Editing a minibinder against the copper resistance protein CopZ

The target is the copper resistance protein CopZ from Paracoccus.

Target sequence: MGRALALVLLLLTGCREEQTQVVDPLPLTGAALQQVGPKAQVHLKGLEGAPLFFAQVRDAVAYSRHPDASHPVLAIWVSDMGATGATWEKPGAMNWIHAGAAHYVVGSSRRGGSGKPELVPFAQEAAARDFAAAQGGVVMDLVTIPDSAVDGAGE

Starting minibinder: MKEAYEIVHDVEKEIAEKYPEVLDADDEFGNLIFPNIANKAYRLIKQNPDVTLEEVLERIKAKGLTEDQLEVLRELHERLREVYLEEKR

Predicted complex (target, then binder):
Amino acid sequence: MGRALALVLLLLTGCREEQTQVVDPLPLTGAALQQVGPKAQVHLKGLEGAPLFFAQVRDAVAYSRHPDASHPVLAIWVSDMGATGATWEKPGAMNWIHAGAAHYVVGSSRRGGSGKPELVPFAQEAAARDFAAAQGGVVMDLVTIPDSAVDGAGE
Amino acid sequence: MKEAYEIVHDVEKEIAEKYPEVLDADDEFGNLIFPNIANKAYRLIKQNPDVTLEEVLERIKAKGLTEDQLEVLRELHERLREVYLEEKR
């Protein structure tokens, strides 16, 4: 009884963020986000102002397929790797496009900072096809990317 | 009516077009700090339109920003405030 009561009080205190203090659930100093390859943001309903940032697009896609039921996914931004000046080492600061509107190269020779195969998003289908011709892989829409392409995300 | 994340994205793009060198010089700033501050600032502005950038930066524990980065964030903050007040009409 006493242990359970203490745990409940700590959990309630620890789980409830102070209403006058905005606590960002993602660290602002994300060494993983400095890694190579395209990035992603997941915006959550009910957590306005606190998107989840992912260093790997594959991880954001995996998240979107099993989201926290308390906070449905509202939108996902991914890096357009076809944007002017975008490179694997520097995707660019404002190359964000809607994940559902992007064309993805799946199975290319490119690996993200985790060392795993990466999904490569493009705003333009022609750019995705050019990338696939040079680096391998198949152009897919978001909904057709197989789970096997994102299995083991976040390991 | 646009969602908050769309409004913030449009303002981010506007500001980034004015200061591409500042955002591109530091990948952590351009890809993480700038968009995080933009989203957080907009939320705080909706709660209190008089919130200052300094108050926003303190709440998110942002440190180590250069003067060029702070100038970009000042313009971002002011534009987010202006857009919020226009949307409120």

All structures and binding effects here are computed rather than measured, so they may be mistaken.

Step 1 looks at E12->R + L32->Q + L44->I. The predicted call: much weaker binding than the starting design, which stays as the baseline. Originally, binder E12 rests on target M94, binder L32 sits among target L28, L33 and F53, and binder L44 has no lasting contact. The variant cannot be placed reliably on the target. Polar glutamine in an oily patch is a plausible cause, but any of the edits could contribute.

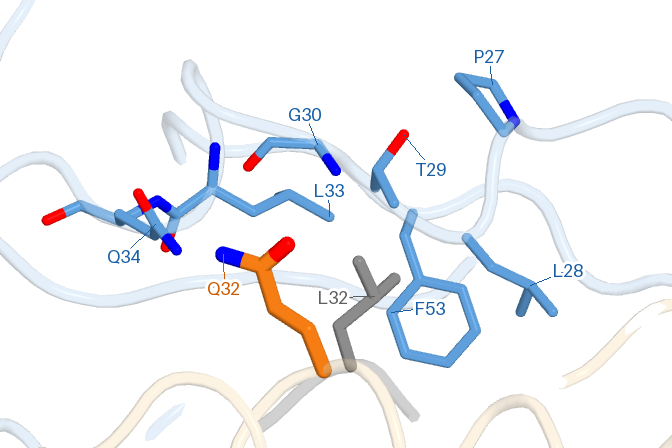
L32->Q laid onto the earlier pose near target L28, L33 and F53, with the old side chain gray, the new one orange and target residues blue. In every panel, a dashed line is a polar contact in that particular model; the discussion ignores those that don't recur across predictions.

In step 2, the D27->E + N36->R + K40->M variant should, by prediction, bind more tightly than the baseline. All three sit in the binder's third helix. Position 27 eases off target K90, position 36 still lies against target F53, and position 40 still only grazes target G49. The pose shifts, bringing binder E28 onto target G30, while target E48 loses its backbone hydrogen bond with binder R43 and its salt bridge with binder K46. No single edit clearly explains the gain, and all three carry forward.

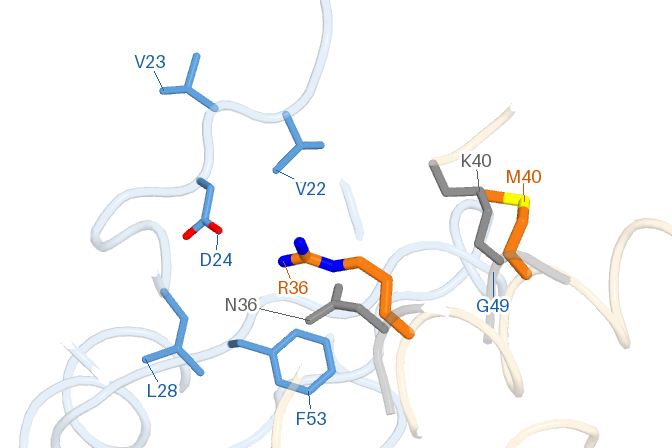
N36->R and K40->M, with target L28, G49 and F53.

Swapping in R36->M at step 3 is expected to leave a far weaker binder. Arginine lies against target F53, whereas methionine meets target A50 instead, and binder N39 loses target G49. Arginine's flat, charged tip can pair well with an aromatic ring, which may be why a merely greasy replacement falls short. R36 stays.

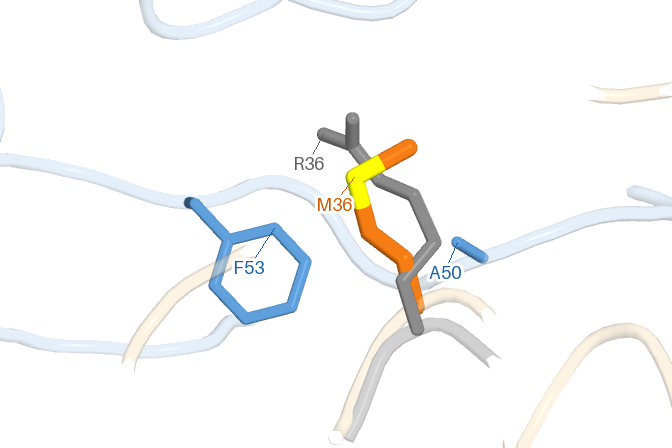
R36->M, with target A50 and F53.

Step 4, H9->F + L23->N + L32->V, is predicted to be strongly unfavorable. In the binder's first helix, F9 keeps target W77 and W96 and adds M94. In the second helix, N23 only brushes target A93, where leucine was seated, and in the third, the shorter V32 loses target L28. New contacts elsewhere, including a salt bridge from binder R59 to target E48, do not rescue the variant. Poorer hydrophobic packing at 23 and 32 may be responsible. The baseline stands.

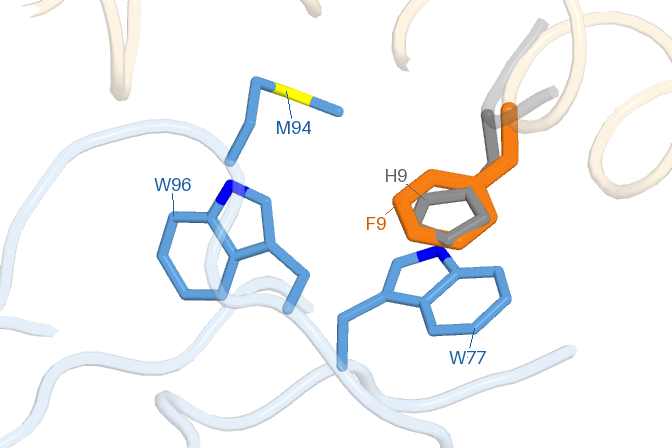
H9->F, with target W77, M94 and W96.

Step 5 tries E12->K + E28->R, and the predicted call is sharply reduced binding. In the baseline, binder E12 contacts target M94 and binder E28 contacts target G30 and L33. With both charges reversed, no dependable pose emerges, so there are no new contacts to explain the loss. Both edits are dropped.

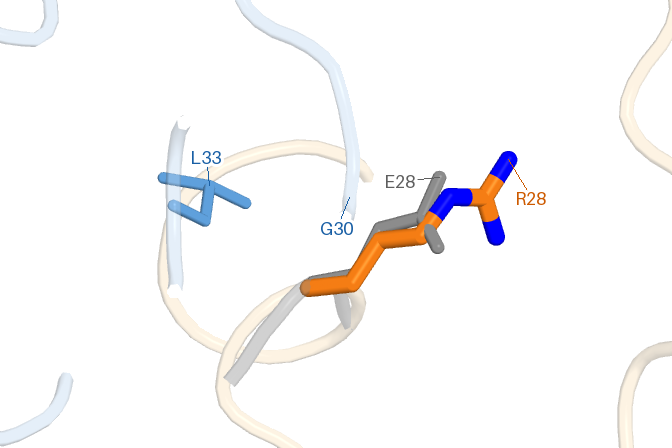
E28->R laid onto the earlier pose, with target G30 and L33.

The N31->M variant of step 6 is expected to bind more tightly than the baseline. The asparagine, in the third helix, only skims the target, while methionine settles against target L33, K39, A93 and W96. Meanwhile, binder L23 moves from target A93 to M94, which binder E12 releases. A longer, flexible, nonpolar side chain probably fills space that asparagine leaves open. M31 joins the baseline.

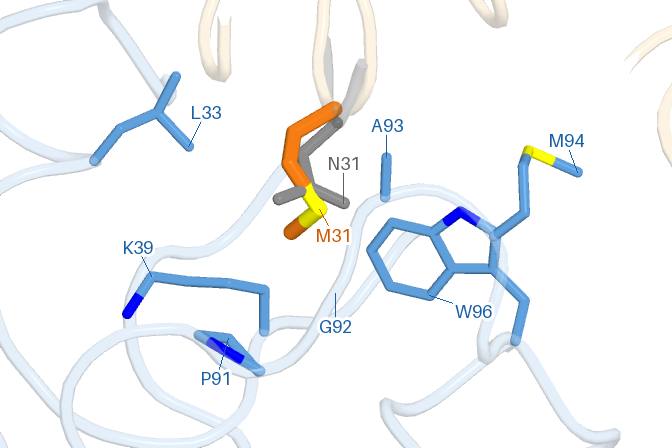
N31->M, with target L33, K39, A93 and W96.

Swapping in E12->Q + L23->E + M31->S at step 7 leaves a much weaker binder in the prediction. Binder Q12 picks up target M94, and position 23 moves from there to target A93. The small S31 keeps only glancing contacts where methionine was well seated. That fits the lesson of step 6, although the other edits may share the blame. None is kept.

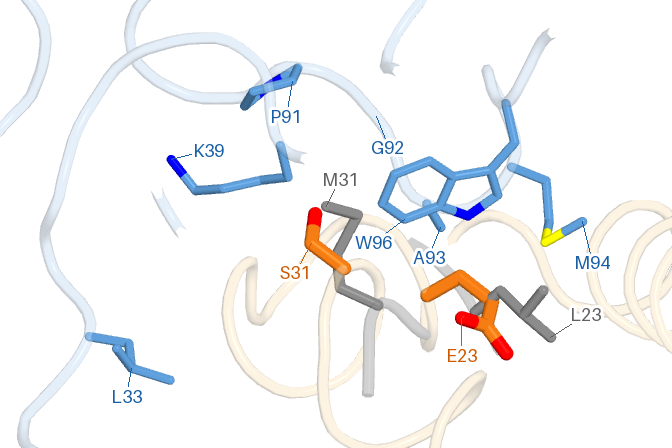
M31->S and L23->E, with target L33, K39, A93, M94 and W96.

Step 8, L32->F, is computed to be about neutral for binding. In this baseline the leucine leans on target F53, and phenylalanine also reaches target L28, L33 and K39. However, binder M31 loses target L33, so the larger ring may partly take over its neighbor's packing rather than add to it. L32 stays.

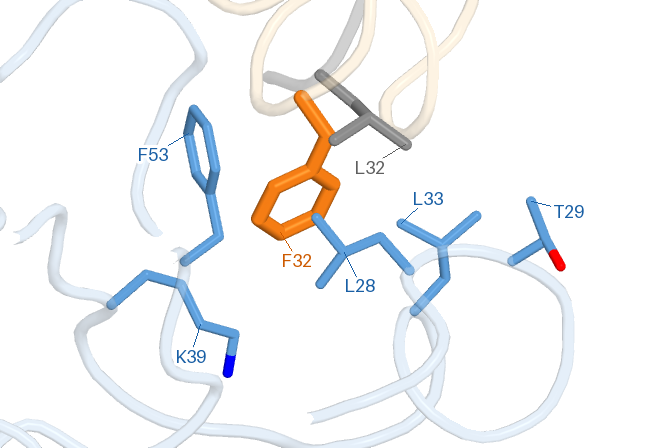
L32->F, with target L28, L33, K39 and F53.

Step 9 looks at E12->H + L23->M + L32->A. The predicted call: far weaker binding. Binder H12 and M23 make only faint contacts, with position 23 no longer on target M94, and binder A32 touches target L28 instead of F53. Alanine may be too small for this patch, though its effect is not isolated. The baseline is unchanged.

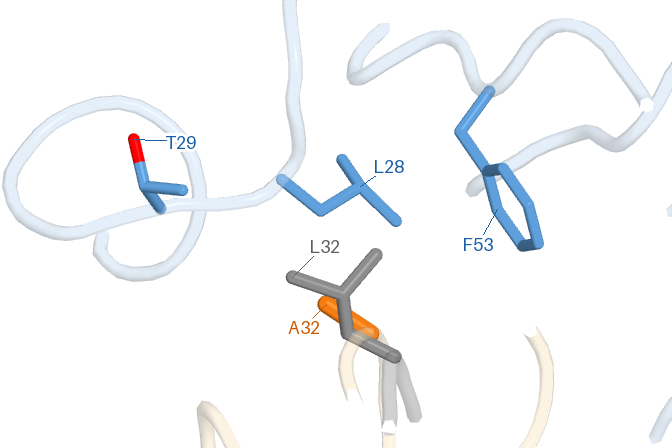
L32->A, with target L28, T29 and F53.

In step 10, the Y5->K variant is expected to bind far less tightly. The tyrosine, in the first helix, nestles against target H43, L74, A75 and W77, and with lysine the binder has no convincing placement. A broad aromatic ring seems to anchor it on this largely nonpolar surface in a way that a slender, charged chain cannot. Y5 stays.

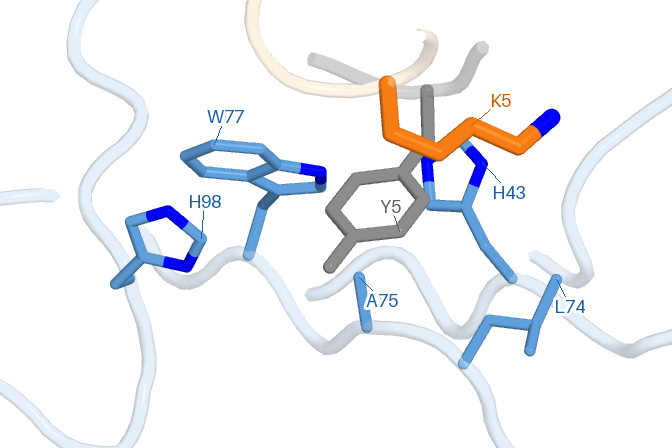
Y5->K, with target H43, L74, A75 and W77.

Bringing in A16->V + D24->E + N39->V at step 11 is predicted to give a much weaker binder. Binder V16 stays on target M94, position 24 loses its light touch on target K90 and A93, and V39 keeps target P51 but not G49. Binder Y5 also loses target H43 and W77, and binder H9 loses target W96. The branched valines may disturb how the helices sit, loosening the first helix's hold. All three edits are discarded.

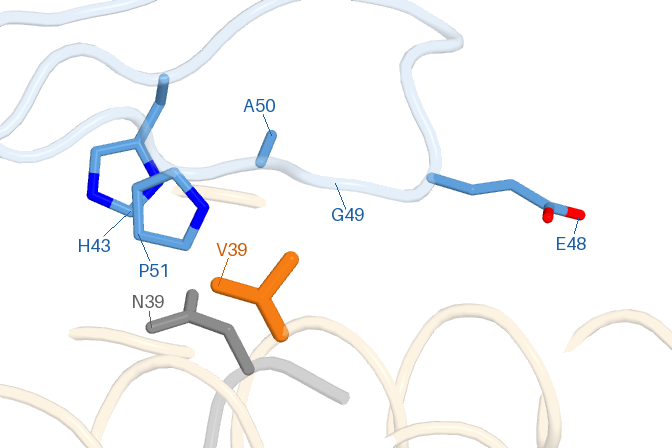
N39->V, with target H43, G49 and P51.

Step 12, E12->W + A16->E, is strongly unfavorable for modelled binding. Binder W12 reaches target W96, but binder H9 loses that residue, while E16 lies on target M94 as alanine does. Binder N39 and R43 both leave target G49, although binder R43 and R59 gain target E48. The tryptophan may compete with H9, and a charge may suit M94 poorly. Neither edit is kept.

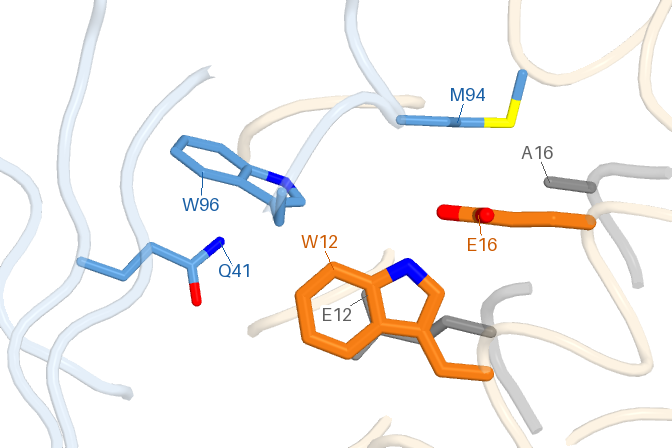
A16->E and E12->W, with target Q41, M94 and W96.

Step 13 examines E12->I + N39->Y, and the predicted call is reduced binding. Binder I12 has no stable contact, where glutamate grazes target M94. Binder Y39 retains target G49 and P51, adds H43 and hydrogen bonds to W77. Elsewhere, binder M31 trades target L33 for P91, and binder L23 trades target M94 for A93. These contacts do not clearly explain the loss. The baseline holds.

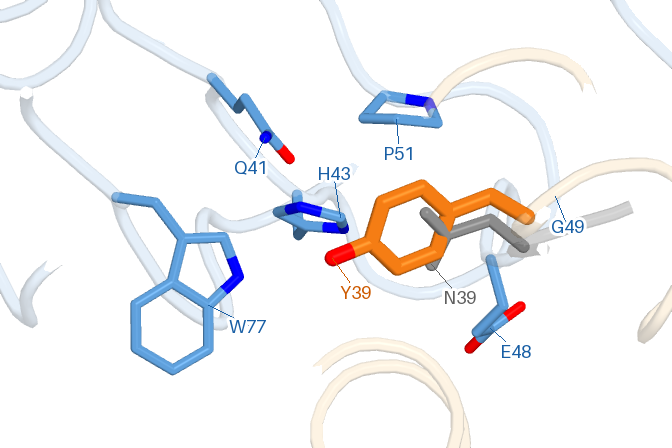
N39->Y, with target H43, G49, P51 and W77.

The L23->M + D24->E variant of step 14 is predicted to bind more tightly than the baseline. In the second helix, M23 rests on target M94 just as leucine does, and position 24 shifts its light contact from target K90 and A93 to M94. Flexible methionine may fit better here, but the contacts change too little to say. Both edits carry forward. Each appears earlier in a losing combination, a reminder that a group's result is no verdict on its members.

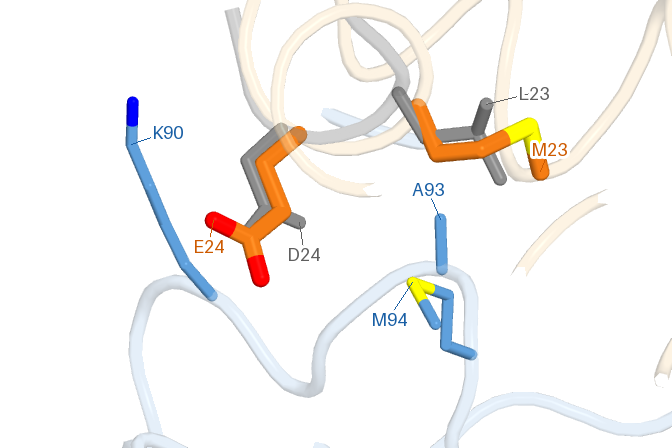
D24->E and L23->M, with target K90, A93 and M94.

Swapping in M23->L + M40->K at step 15 is expected to weaken the binder. Both edits restore starting residues. Position 23 remains on target M94, position 40 still just brushes target G49, and binder F34 even gains target M94. The contacts offer no clear reason, but at least one methionine appears to help, and both stay.

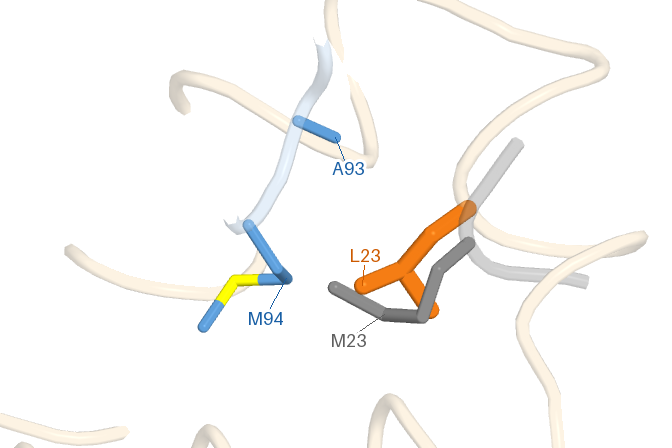
M23->L, with target A93 and M94.

Step 16, P35->N, is predicted to be unfavorable. The proline, in the third helix, only skims target Q41, while asparagine forms a hydrogen bond with it. Binder E28 gains target L33, and binder M31 loses target G92. Proline's rigidity may hold this stretch in a useful shape, and a new hydrogen bond often gains little because it replaces bonds to water. P35 stays.

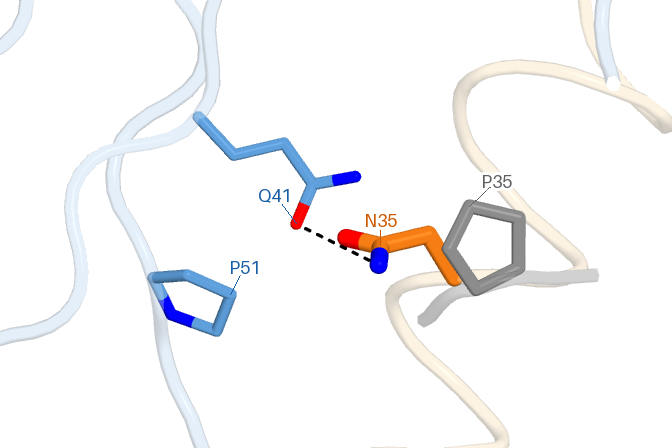
P35->N, with target Q41 and P51.

Step 17 looks at E27->W + E28->Y + G30->W. The predicted call: greatly reduced binding. The original residues, all in the third helix, touch the target only lightly. Binder W27 now presses on target P91 and binder Y28 on target Q34, while binder W30 merely grazes target A93 and M94. So much bulk may be hard to accommodate, though the contacts do not establish that. The edits are dropped.

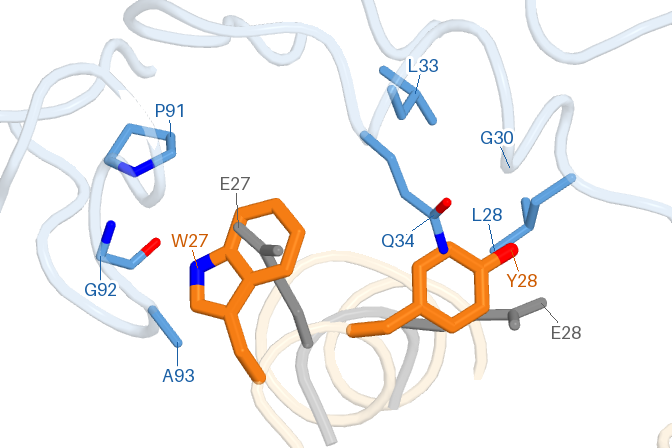
E27->W and E28->Y, with target L33, Q34 and P91.

The best design overall comes from step 14 and carries L23->M + D24->E + D27->E + N31->M + N36->R + K40->M. It is predicted to bind far better than the start, with a confidently modelled interface.

Final sequence: MKEAYEIVHDVEKEIAEKYPEVMEADEEFGMLIFPRIANMAYRLIKQNPDVTLEEVLERIKAKGLTEDQLEVLRELHERLREVYLEEKR

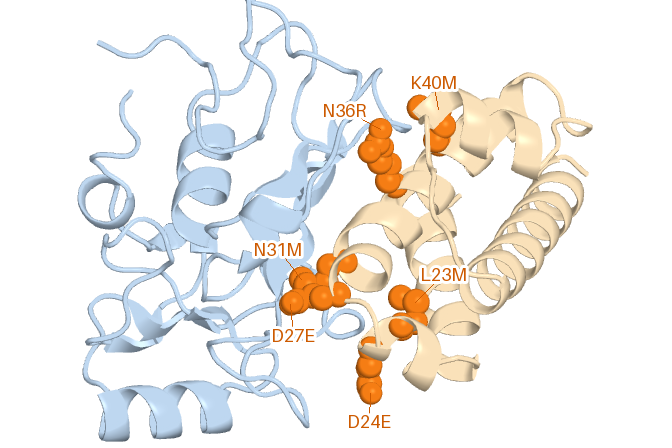
The final complex, with the target pale blue, the binder pale orange and side chains that differ from the start as orange spheres.

The predictions favor a binder that covers this target's aromatic and hydrophobic patches with well-fitted side chains. On the first helix, that means aromatic Y5 against target H43, L74, A75 and W77, with binder H9 beside target W77 and W96. Binder A16, P20 and M23 supply nonpolar packing around target M94. On the third helix, position 31 favors a long, nonpolar methionine reaching target L33, K39, A93 and W96, and position 32 accepts leucine or phenylalanine against target F53. Arginine is preferred to methionine at 36 and proline to asparagine at 35, although neither is a main contact in the final model.

The predictions argue against lysine at 5 and, less certainly because the edits come in groups, against small or polar residues at 32, replacing E12 or N39, and loading 27, 28 and 30 with large aromatics. They favor preserving the packing around binder Y5 and M31 over collecting extra hydrogen bonds or salt bridges.